# Mutating an antibody Fv against a putative Bacteroidota endonuclease

The target is a putative endonuclease from Bacteroidota, or possibly one domain of it: MNFVVYILFSASLGKYYVGQTQDLEVRLQQHNSGRGKFTSTGAPWAVVHQQTFATRAEAVRLETTIKKRGIRRYLEAI

The starting Fv, numbered sequentially along each chain: VH: QVQLVQSGAEVKKPGSSVKVSCKASGYTFTDHYINWVRQAPGQGLEWMGRVFPEKGDTDYAEKFKKRVTITADKSTSTAYMELSSLRSEDTAVYYCARLSGYPGGKLYWGQGTLVTVSS VL: EIVLTQSPDFQSVTPKEKVTITCSANSAIYNIYWYQQKPDQSPKLWVHGTFLLASGVPSRFSGSGSGTDFTLTINSLEAEDAATYYCHHRGNDSSTFGGGTKVEIK

Predicted complex (target, then binder):
């Protein structure tokens, strides 16, 4: 199984978003179609980072780390 | 501000090893990956690997995995790249770099270290 | 491991004409970077997030693509755009550059 942690950026909003999914293509289409409550105004969202894990626990740990540290600070480190 | 300063050019014989240093200043050394990228004369860029200095975690390109060792010394804020079993096709300029290039971030490259491998 | 193949290796283009550079991956990816490198200089970040121009990059540049096929476009070539362009992918624990595309003024 593949669990994907991804980071998006909206140039129009100047905002980052971090999420987790098992199907990034579908999730990205949802974000860019405006169907999601949290992404309805920021399309198009660019994928600026992704990491794939075998387990949900690994993905949750990374997502939590990114949110706590700050998405921009995390991206600058890697 | 941010600086990556590399060791000087080297001339090596086939079969030997080279160790290039990269001294970092102007930022918190333990917070950022240092990448190593090489460029042979007239050729493209090749990513070799990287190190995260806090714990010394490394990632290597498959092409170099058996011959490269990348390390970091936190006490001197210096990263190292050692390439063994040198061949003539290893002649290149070797760069250390911070490749974090997302909004608000910048790329930082060392000045490059020419390594020439000749008999 | 991701392999990136750029095309063409070289273009000589008349000023003001359109330049198209392609980057093909051996399997689907979601993000590509583009770098510009001039002779005797270190590479500069040019595009990130597939289509987001880096700071200071002129609007005549655009990035696009998805899946395995990505494109950098210069809609009207200027003299200062003569350089080598590289695509770049960053995975979990690896990174890969394309072979480069050299663009010259005809």
């Amino acid at each position: 199984m593949n669990f994907v942690v991804y980071i998006l950026f909206s140039a129009s909003l100047g905002k980052y978003y971090v999420g987790q999914t098992q199907d990034l293509e579908v999730r990205l289409q949802q974000h860019n179609s405006g169907r999601g409550k949290f992404t309805s105004t920021g399309a198009p969202w660019a994928v600026v980072h992704q990491q794939t894990f075998a387990t949900r626990a690994e993905a949750v740990r990374l997502e939590t780390t990114i949110k706590k540290r700050g998405i921009r600070r995390y991206l600058e480190a890697i | 501000q941010v600086q990556l300063v590399q060791s000087g050019a080297e001339v090596k014989k086939p079969g030997s090893s080279v160790k290039v240093s990269c001294k970092a200043s102007g930022y918190t050394f333990t917070d950022h990956y240092i990448n190593w990228v090489r460029q042979a004369p007239g050729q493209g860029l090749e990513w070799m690997g990287r190190v995260f200095p806090e714990k010394g975690d490394t990632d290597y390109a498959e092409k170099f995995k058996k011959r490269v060792t990348i390390t970091a010394d936190k006490s001197t804020s210096t990263a190292y790249m050692e390439l063994s079993s040198l061949r003539s096709e290893d002649t290149a300029v070797y760069y250390c770099a911070r490749l974090s290039g997302y909004p608000g971030g910048k790329l930082y490259w060392g000045q490059g270290t020419l390594v020439t491998v000749s008999s | 491991e991701i392999v990136l193949t750029q095309s063409p290796d070289f273009q000589s283009v008349t000023p003001k004409e359109k330049v198209t550079i392609t980057c093909s991956a051996n399997s689907a990816i979601y993000n590509i970077y583009w770098y510009q490198q001039k002779p005797d200089q270190s590479p500069k970040l040019w595009v990130h997030g597939t289509f987001l121009l880096a700071s200071g990059v002129p609007s005549r540049f655009s990035g696009s693509g998805s899946g395995t096929d990505f494109t950098l476009t210069i809609n009207s070539l200027e003299a200062e755009d003569a350089a080598t362009y590289y695509c770049h992918h960053r995975g979990n624990d690896s990174s890969t550059f394309g072979g480069g595309t050299k663009v010259e003024i005809k």

Every structure and binding outcome here comes from prediction, and none has been measured.

## VH R98Y and VL G49V

What happens with tyrosine at the base of CDR-H3 and valine in CDR-L2? The variant scores far below the starting design, which stays the incumbent, or best so far. Originally VH Arg98 grazes target Glu76, and VL Gly49 lies just against target Ala46, Val47 and Val48. Valine may crowd that strand, but the variant has no reliable pose to inspect.

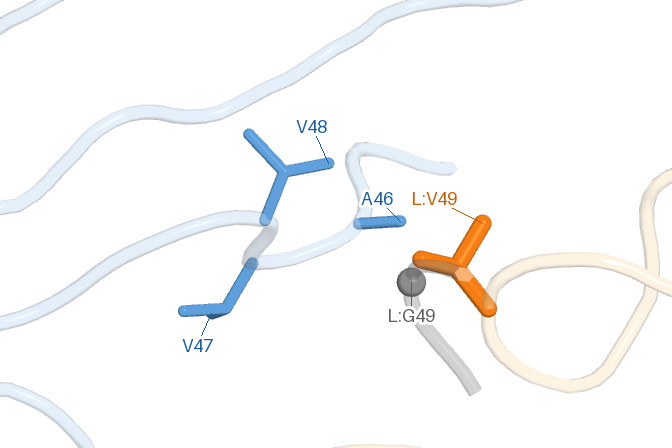
VL G49V beside target Ala46, Val47 and Val48, with the old side chain gray, the new one orange and the target blue. The close-ups each come from a single predicted structure, whose polar contacts are dashed; some don't hold up in repeat predictions, and the text doesn't count them.

## VH Y33E and VL L52V

How do an acid in CDR-H1 and a shorter side chain in CDR-L2 fare? Predicted binding is much weaker. In the incumbent, VH Tyr33 packs against target Ile78 and shares a backbone hydrogen bond with Ala77, while VL Leu52 rests on target Phe9 and Ala46. The variant cannot be placed confidently, and either mutation could disturb a nonpolar contact.

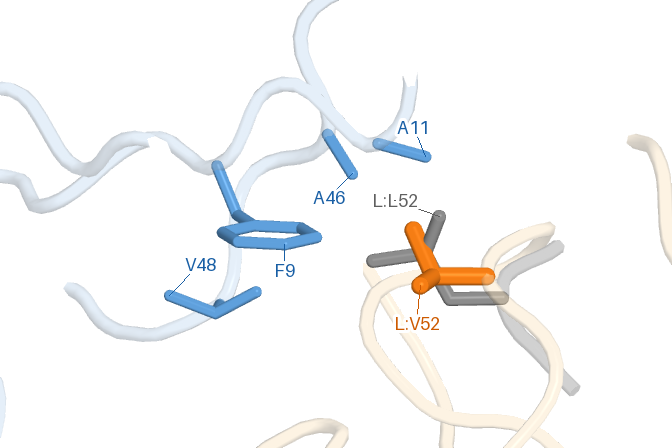
VL L52V with target Phe9, Ala11, Ala46 and Val48.

## VH F52M and VL L52K

What about methionine in CDR-H2 and lysine in CDR-L2? This pair is expected to reduce affinity sharply. VH Phe52 only brushes target Ala77, whereas VL Leu52 covers a hydrophobic patch where a charge would plausibly be costly. With no dependable pose, that remains an inference.

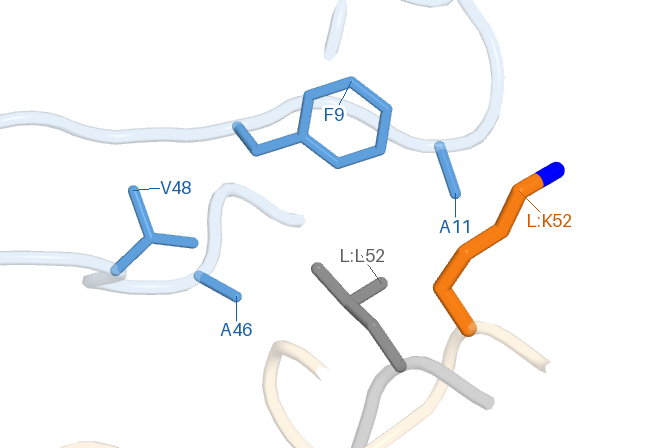
VL L52K with target Phe9, Ala11, Ala46 and Val48.

## VH F52L and VH G104T

Does leucine in CDR-H2, paired with threonine in CDR-H3, make a difference? The variant scores about level with the incumbent, which stays. VH Leu52 loses the faint touch on target Ala77, while VH Thr104 reaches target Glu76, which the glycine did not. VH Pro103 trades target Phe9 for Arg72, so gains and losses may cancel.

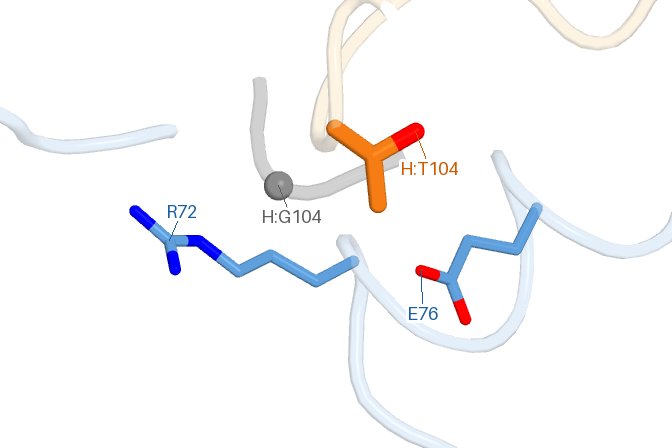
VH G104T with target Arg72 and Glu76.

## VH H32Y and VL Y30T

What if CDR-H1 gains a tyrosine and CDR-L1 loses one? The result is a poorer predicted binder. VH Tyr32 still lies against target Glu76 and Ala77 but lacks the histidine's hydrogen bond to the Glu76 backbone. VL Thr30 keeps target Leu24 and Gln50 but gives up Glu25 and Val47. New hydrogen bonds, from VL Thr30 to target Gln50 and from VH Tyr102 to target Arg72, apparently fail to compensate.

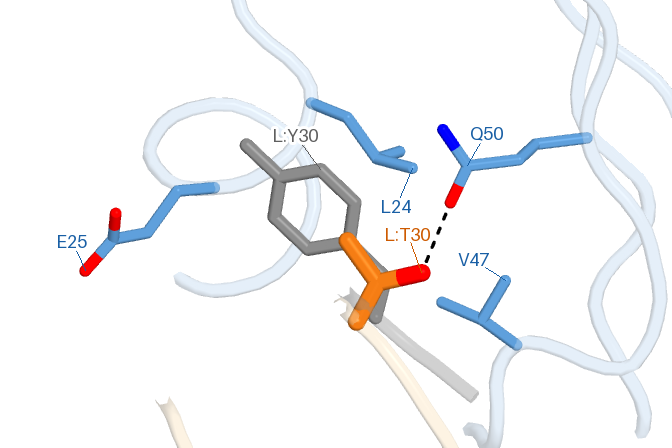
VL Y30T with target Leu24, Glu25, Val47 and Gln50.

## VH S100P and VL L52T

How does proline in CDR-H3 combine with threonine in CDR-L2? They are predicted to impair binding severely, and no trustworthy pose emerges. VH Ser100 skims target Leu75 and Glu76, and proline could distort its loop. Threonine, like valine and lysine, may match the target's Phe9 and Ala46 less well than VL Leu52 does.

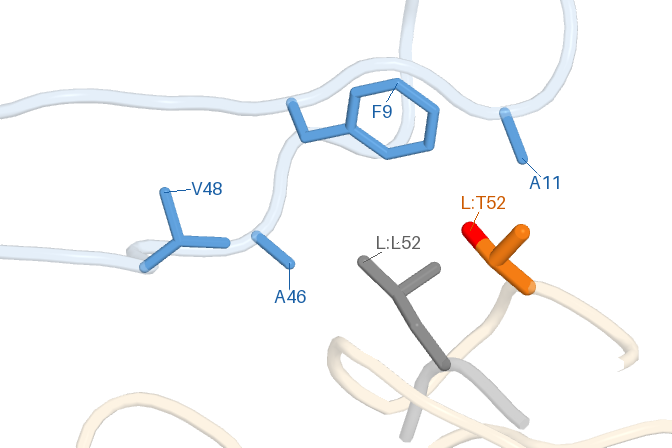
VL L52T with target Phe9, Ala11, Ala46 and Val48.

## VH S100V and VL R90I

What follows when both CDR3 loops take a branched hydrophobic residue? The variant scores below the incumbent. VH Ser100 lightly touches target Leu75 and Glu76, as VL Arg90 does target Ile78, but neither replacement holds a consistent contact. The added nonpolar surface seems to find no partner.

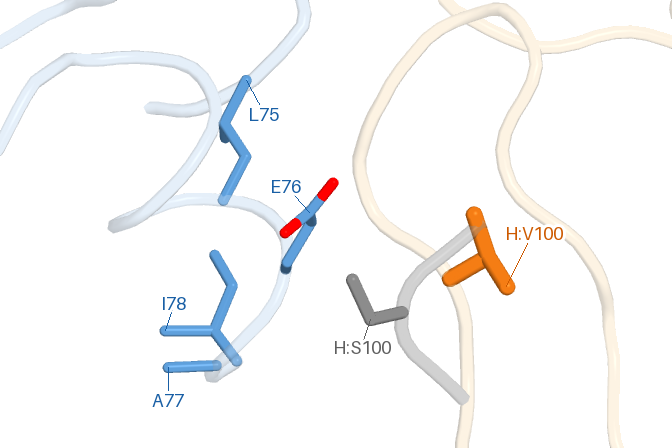
VH S100V with target Leu75, Glu76, Ala77 and Ile78.

## VL N31Q and VL R90E

How does the Fv take a longer amide in CDR-L1 and a charge reversal in CDR-L3? Predicted binding is far weaker, with the pose left uncertain. VL Asn31 sits against target Val47, where glutamine may fit badly. VL Arg90 is near Ile78, the last residue of the target chain shown, whose terminal carboxylate could repel glutamate.

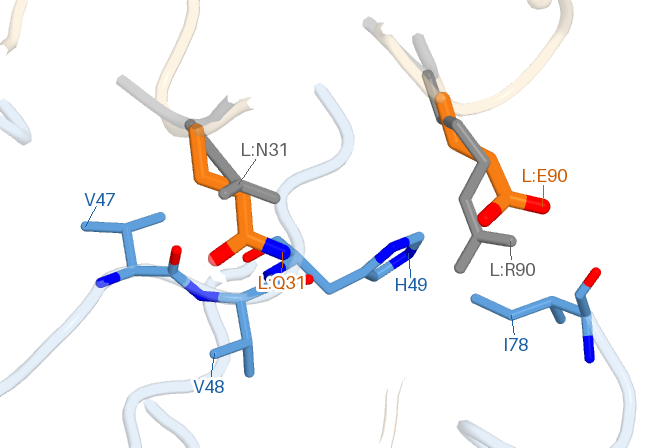
VL N31Q and R90E, laid onto the earlier design's pose, with target Val47, Val48, His49 and Ile78.

## VH L99W and VH G101A

What comes of enlarging two CDR-H3 residues? The pair is predicted to improve binding and becomes the incumbent. Neither position had a stable target contact before. Now VH Ala101 packs against target Leu75 and Ile78 and forms a backbone hydrogen bond with Leu75, while VH Trp99 grazes target Glu76 and Ile78. VH Ser100 also gains a hydrogen bond to target Glu76. The loop seems better seated, though neither mutation can take sole credit.

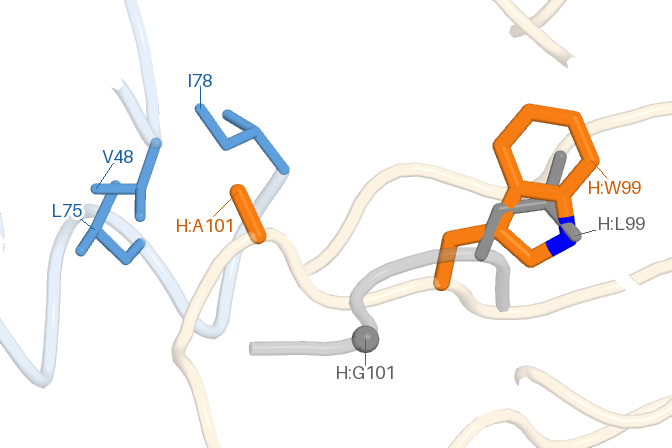
VH G101A and L99W, with the old binder laid onto the new pose, beside target Val48, Leu75 and Ile78.

## VH Y33N and VH S100N

What does asparagine do in both CDR-H1 and CDR-H3? Expected affinity falls steeply. VH Asn33 keeps the tyrosine's contacts and adds a hydrogen bond to the target Ile78 backbone, and VH Tyr102 gains one to target Glu76. However, VH Asn100 loses the serine's bond to Glu76, and VH Ala101 loses its backbone bond to target Leu75. Unseating CDR-H3 may outweigh the new bonds.

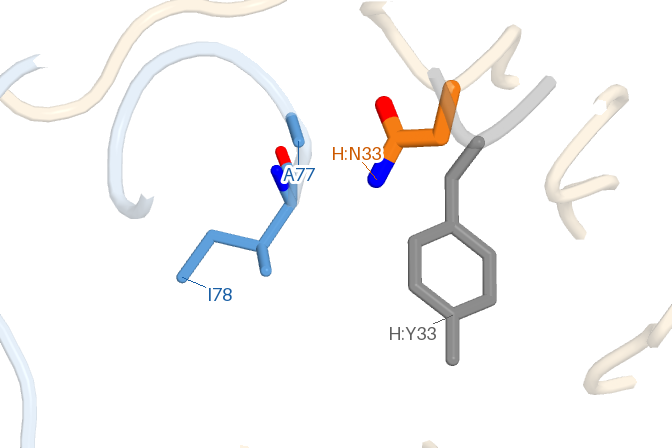
VH Y33N with target Ala77 and Ile78.

## VH H32Y and VH A101S

What is the effect of tyrosine in CDR-H1 alongside serine in CDR-H3? Predicted binding is weaker. VH Ser101 retains the alanine's contacts and adds a hydrogen bond to the target Ile78 backbone. Yet target Glu76 loses its bonds from both VH His32 and VH Ser100. Both variants carrying H32Y drop the histidine's bond and score lower, which suggests it matters.

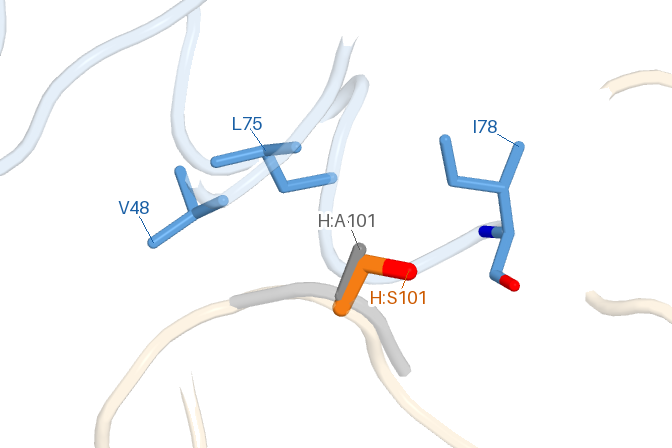
VH A101S with target Val48, Leu75 and Ile78.

## VL N31W and VL G49F

How do aromatic rings fare in CDR-L1 and CDR-L2? This is a much poorer predicted binder, with no convincing pose. In the incumbent, VL Asn31 hydrogen-bonds to the target Val47 backbone and VL Gly49 borders the same strand. There may be too little room for either ring.

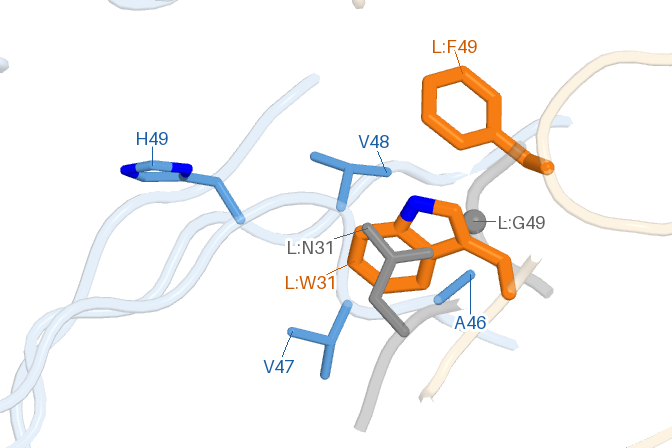
VL N31W and G49F with target Ala46, Val47, Val48 and His49.

## VH A101F and VL N31S

What if CDR-H3 gains phenylalanine while CDR-L1 shrinks to serine? The variant scores far below the incumbent. VL Ser31 preserves the asparagine's contacts, and VL Tyr33 regains a starting-design hydrogen bond to the target Val48 backbone. VH Phe101 keeps the backbone bond to target Leu75 and the packing on Ile78, but no longer packs against Leu75. Crowding is plausible, though the contacts hardly explain so large a drop.

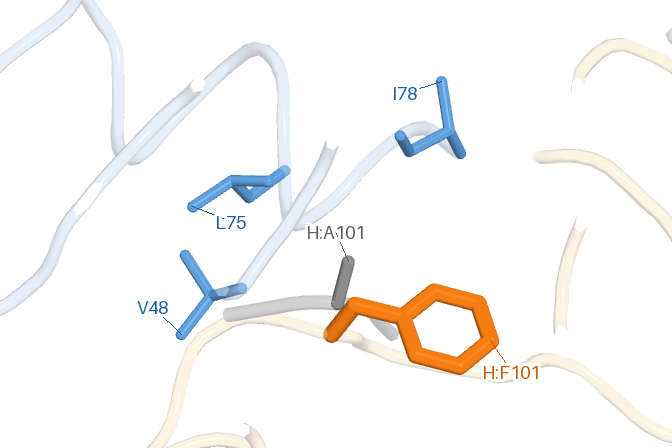
VH A101F with target Val48, Leu75 and Ile78.

## VH Y33L and VH P103W

What about leucine in CDR-H1 with tryptophan in CDR-H3? These mutations are expected to enhance affinity, and both carry forward. VH Leu33 keeps the backbone bond to target Ala77 and the packing on Ile78, so a ring seems unnecessary there. VH Trp103 stays against target Phe9, and its backbone hydrogen-bonds to target Tyr16 in place of the proline's packing. These modest changes do not clearly explain the gain.

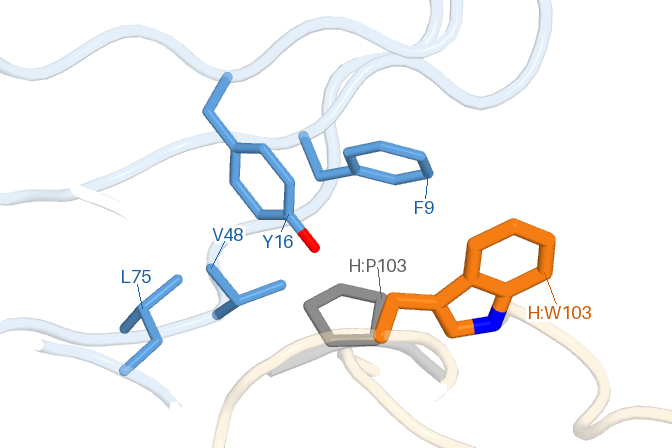
VH P103W with target Phe9, Tyr16, Val48 and Leu75.

## VH Y102W and VH W103V

What happens when tryptophan moves back one position in CDR-H3 and valine takes its place? Predicted binding is stronger, making this the incumbent. VH Trp102 keeps the tyrosine's contacts with target Tyr16, Arg72, Leu75 and Glu76 and also reaches Ile71. VH Val103 holds on to target Phe9 and the bond to Tyr16, and now packs against Tyr16 too. The larger ring probably covers the target helix better, with valine fitting beside it.

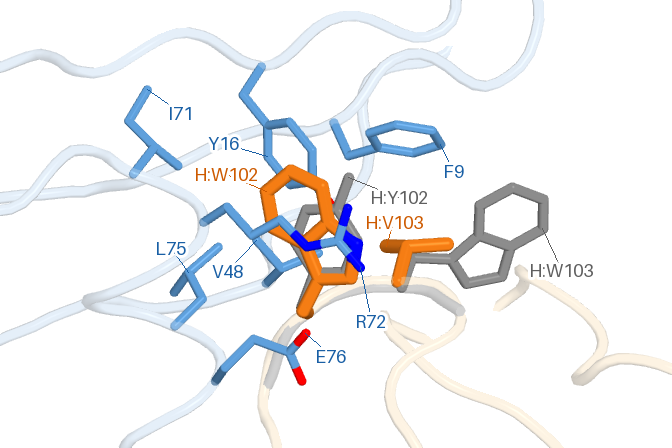
VH Y102W and W103V with target Phe9, Tyr16, Val48, Ile71, Arg72, Leu75 and Glu76.

## VH S100E and VL G49Y

How do glutamate in CDR-H3 and tyrosine in CDR-L2 compare with the residues they replace? They are predicted to impair binding greatly, leaving no credible pose. VH Ser100 hydrogen-bonds to target Glu76, which would likely repel another acid. Tyrosine at VL 49, like valine and phenylalanine, may crowd target Ala46 and Val47.

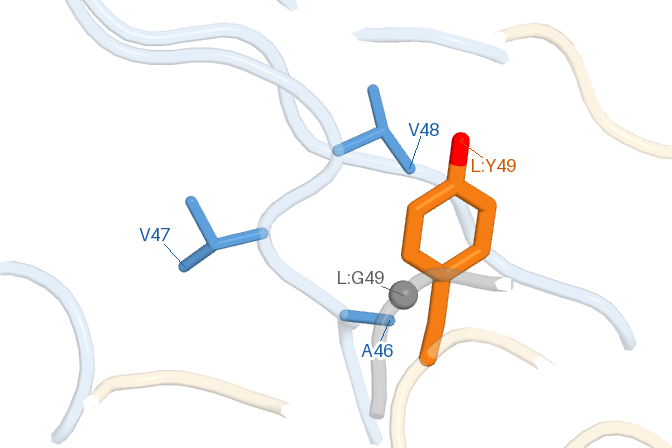
VL G49Y with target Ala46, Val47 and Val48.

## VH A101W and VL N92S

What does another CDR-H3 tryptophan do, together with serine in CDR-L3? Expected affinity is much lower. VH Trp101 keeps the alanine's contacts and adds a hydrogen bond to the target Ile78 backbone, while VL Tyr33 and VL His48 pick up target Val48. But target Glu76 loses its bond from VH Ser100 and its packing with VH Trp102, hinting at a displaced loop. VL Ser92 also lacks the asparagine's bond to the target Thr52 backbone.

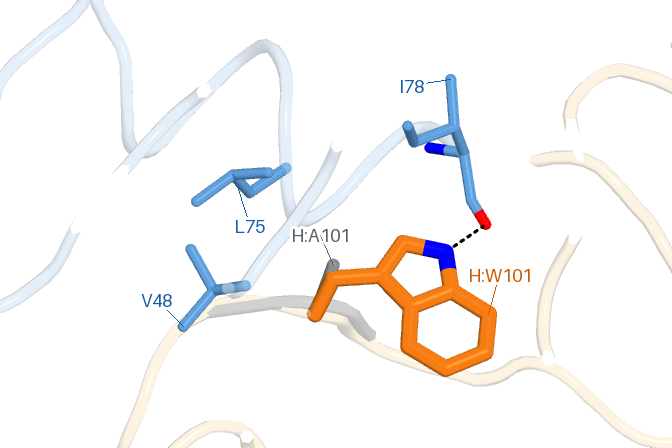
VH A101W with target Val48, Leu75 and Ile78.

## VH V103Y and VL N92Q

Do tyrosine in CDR-H3 and a longer amide in CDR-L3 change anything? Predicted binding is essentially unchanged, so the incumbent stands. VH Tyr103 keeps target Phe9 and the bond to Tyr16 but no longer packs against Tyr16. VL Gln92 reproduces the asparagine's contacts with target Gln51 and Thr52, and VL Tyr30 adds target Leu28.

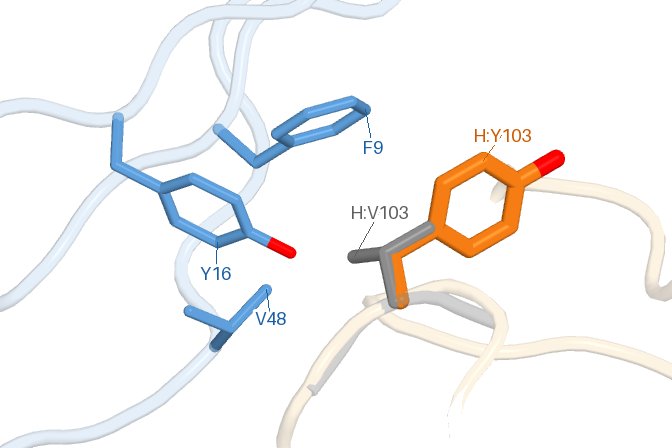
VH V103Y with target Phe9, Tyr16 and Val48.

## What the predictions favor

The best design carries VH Y33L, L99W, G101A, Y102W and P103V, with VL unchanged. It has a confidently modelled interface and scores far above the start: VH: QVQLVQSGAEVKKPGSSVKVSCKASGYTFTDHLINWVRQAPGQGLEWMGRVFPEKGDTDYAEKFKKRVTITADKSTSTAYMELSSLRSEDTAVYYCARWSAWVGGKLYWGQGTLVTVSS VL: EIVLTQSPDFQSVTPKEKVTITCSANSAIYNIYWYQQKPDQSPKLWVHGTFLLASGVPSRFSGSGSGTDFTLTINSLEAEDAATYYCHHRGNDSSTFGGGTKVEIK

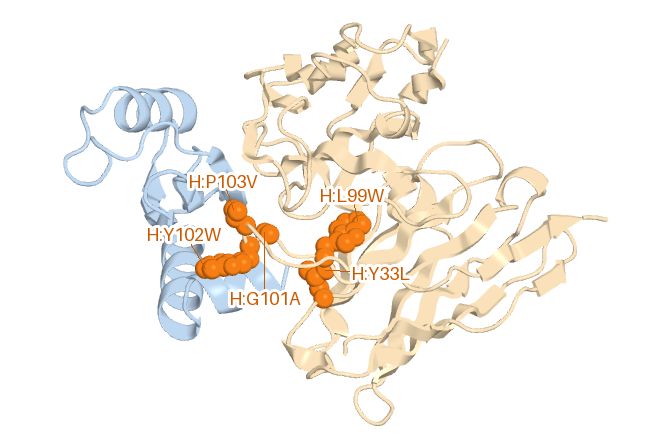
The final complex, with the target pale blue, the binder pale orange and side chains that differ from the start as orange spheres.

Because the mutations come in pairs, preferences at single positions are inferences. On the target's C-terminal helix and tail, the predictions favor a large aromatic at VH 102 spanning Ile71, Arg72, Leu75 and Glu76, a small alanine at VH 101 against Leu75 and Ile78, and a hydrophobic VH 33 on Ile78, with tryptophan at VH 99 nearby. VH His32 and VH Ser100 supply hydrogen bonds to target Glu76. VH 103, beside target Phe9 and Tyr16, accepts several sizes, with valine in the best design.

Along the target's strands, the predictions favor keeping VL Tyr30 across Leu24, Glu25, Val47 and Gln50, VL Asn31 bonded to Val47, VL Phe51 over Pro44 to Ala46, and VL Leu52 on Ala46. An amide at VL 92 reaches the target Thr52 backbone.

They argue against bulk at VL 49 or VH 101, small polar or acidic residues at VH 33, and replacing VL Leu52 or VH Ser100. An extra hydrogen bond is no guarantee of better predicted binding, especially when an existing one to target Leu75 or Glu76 is lost.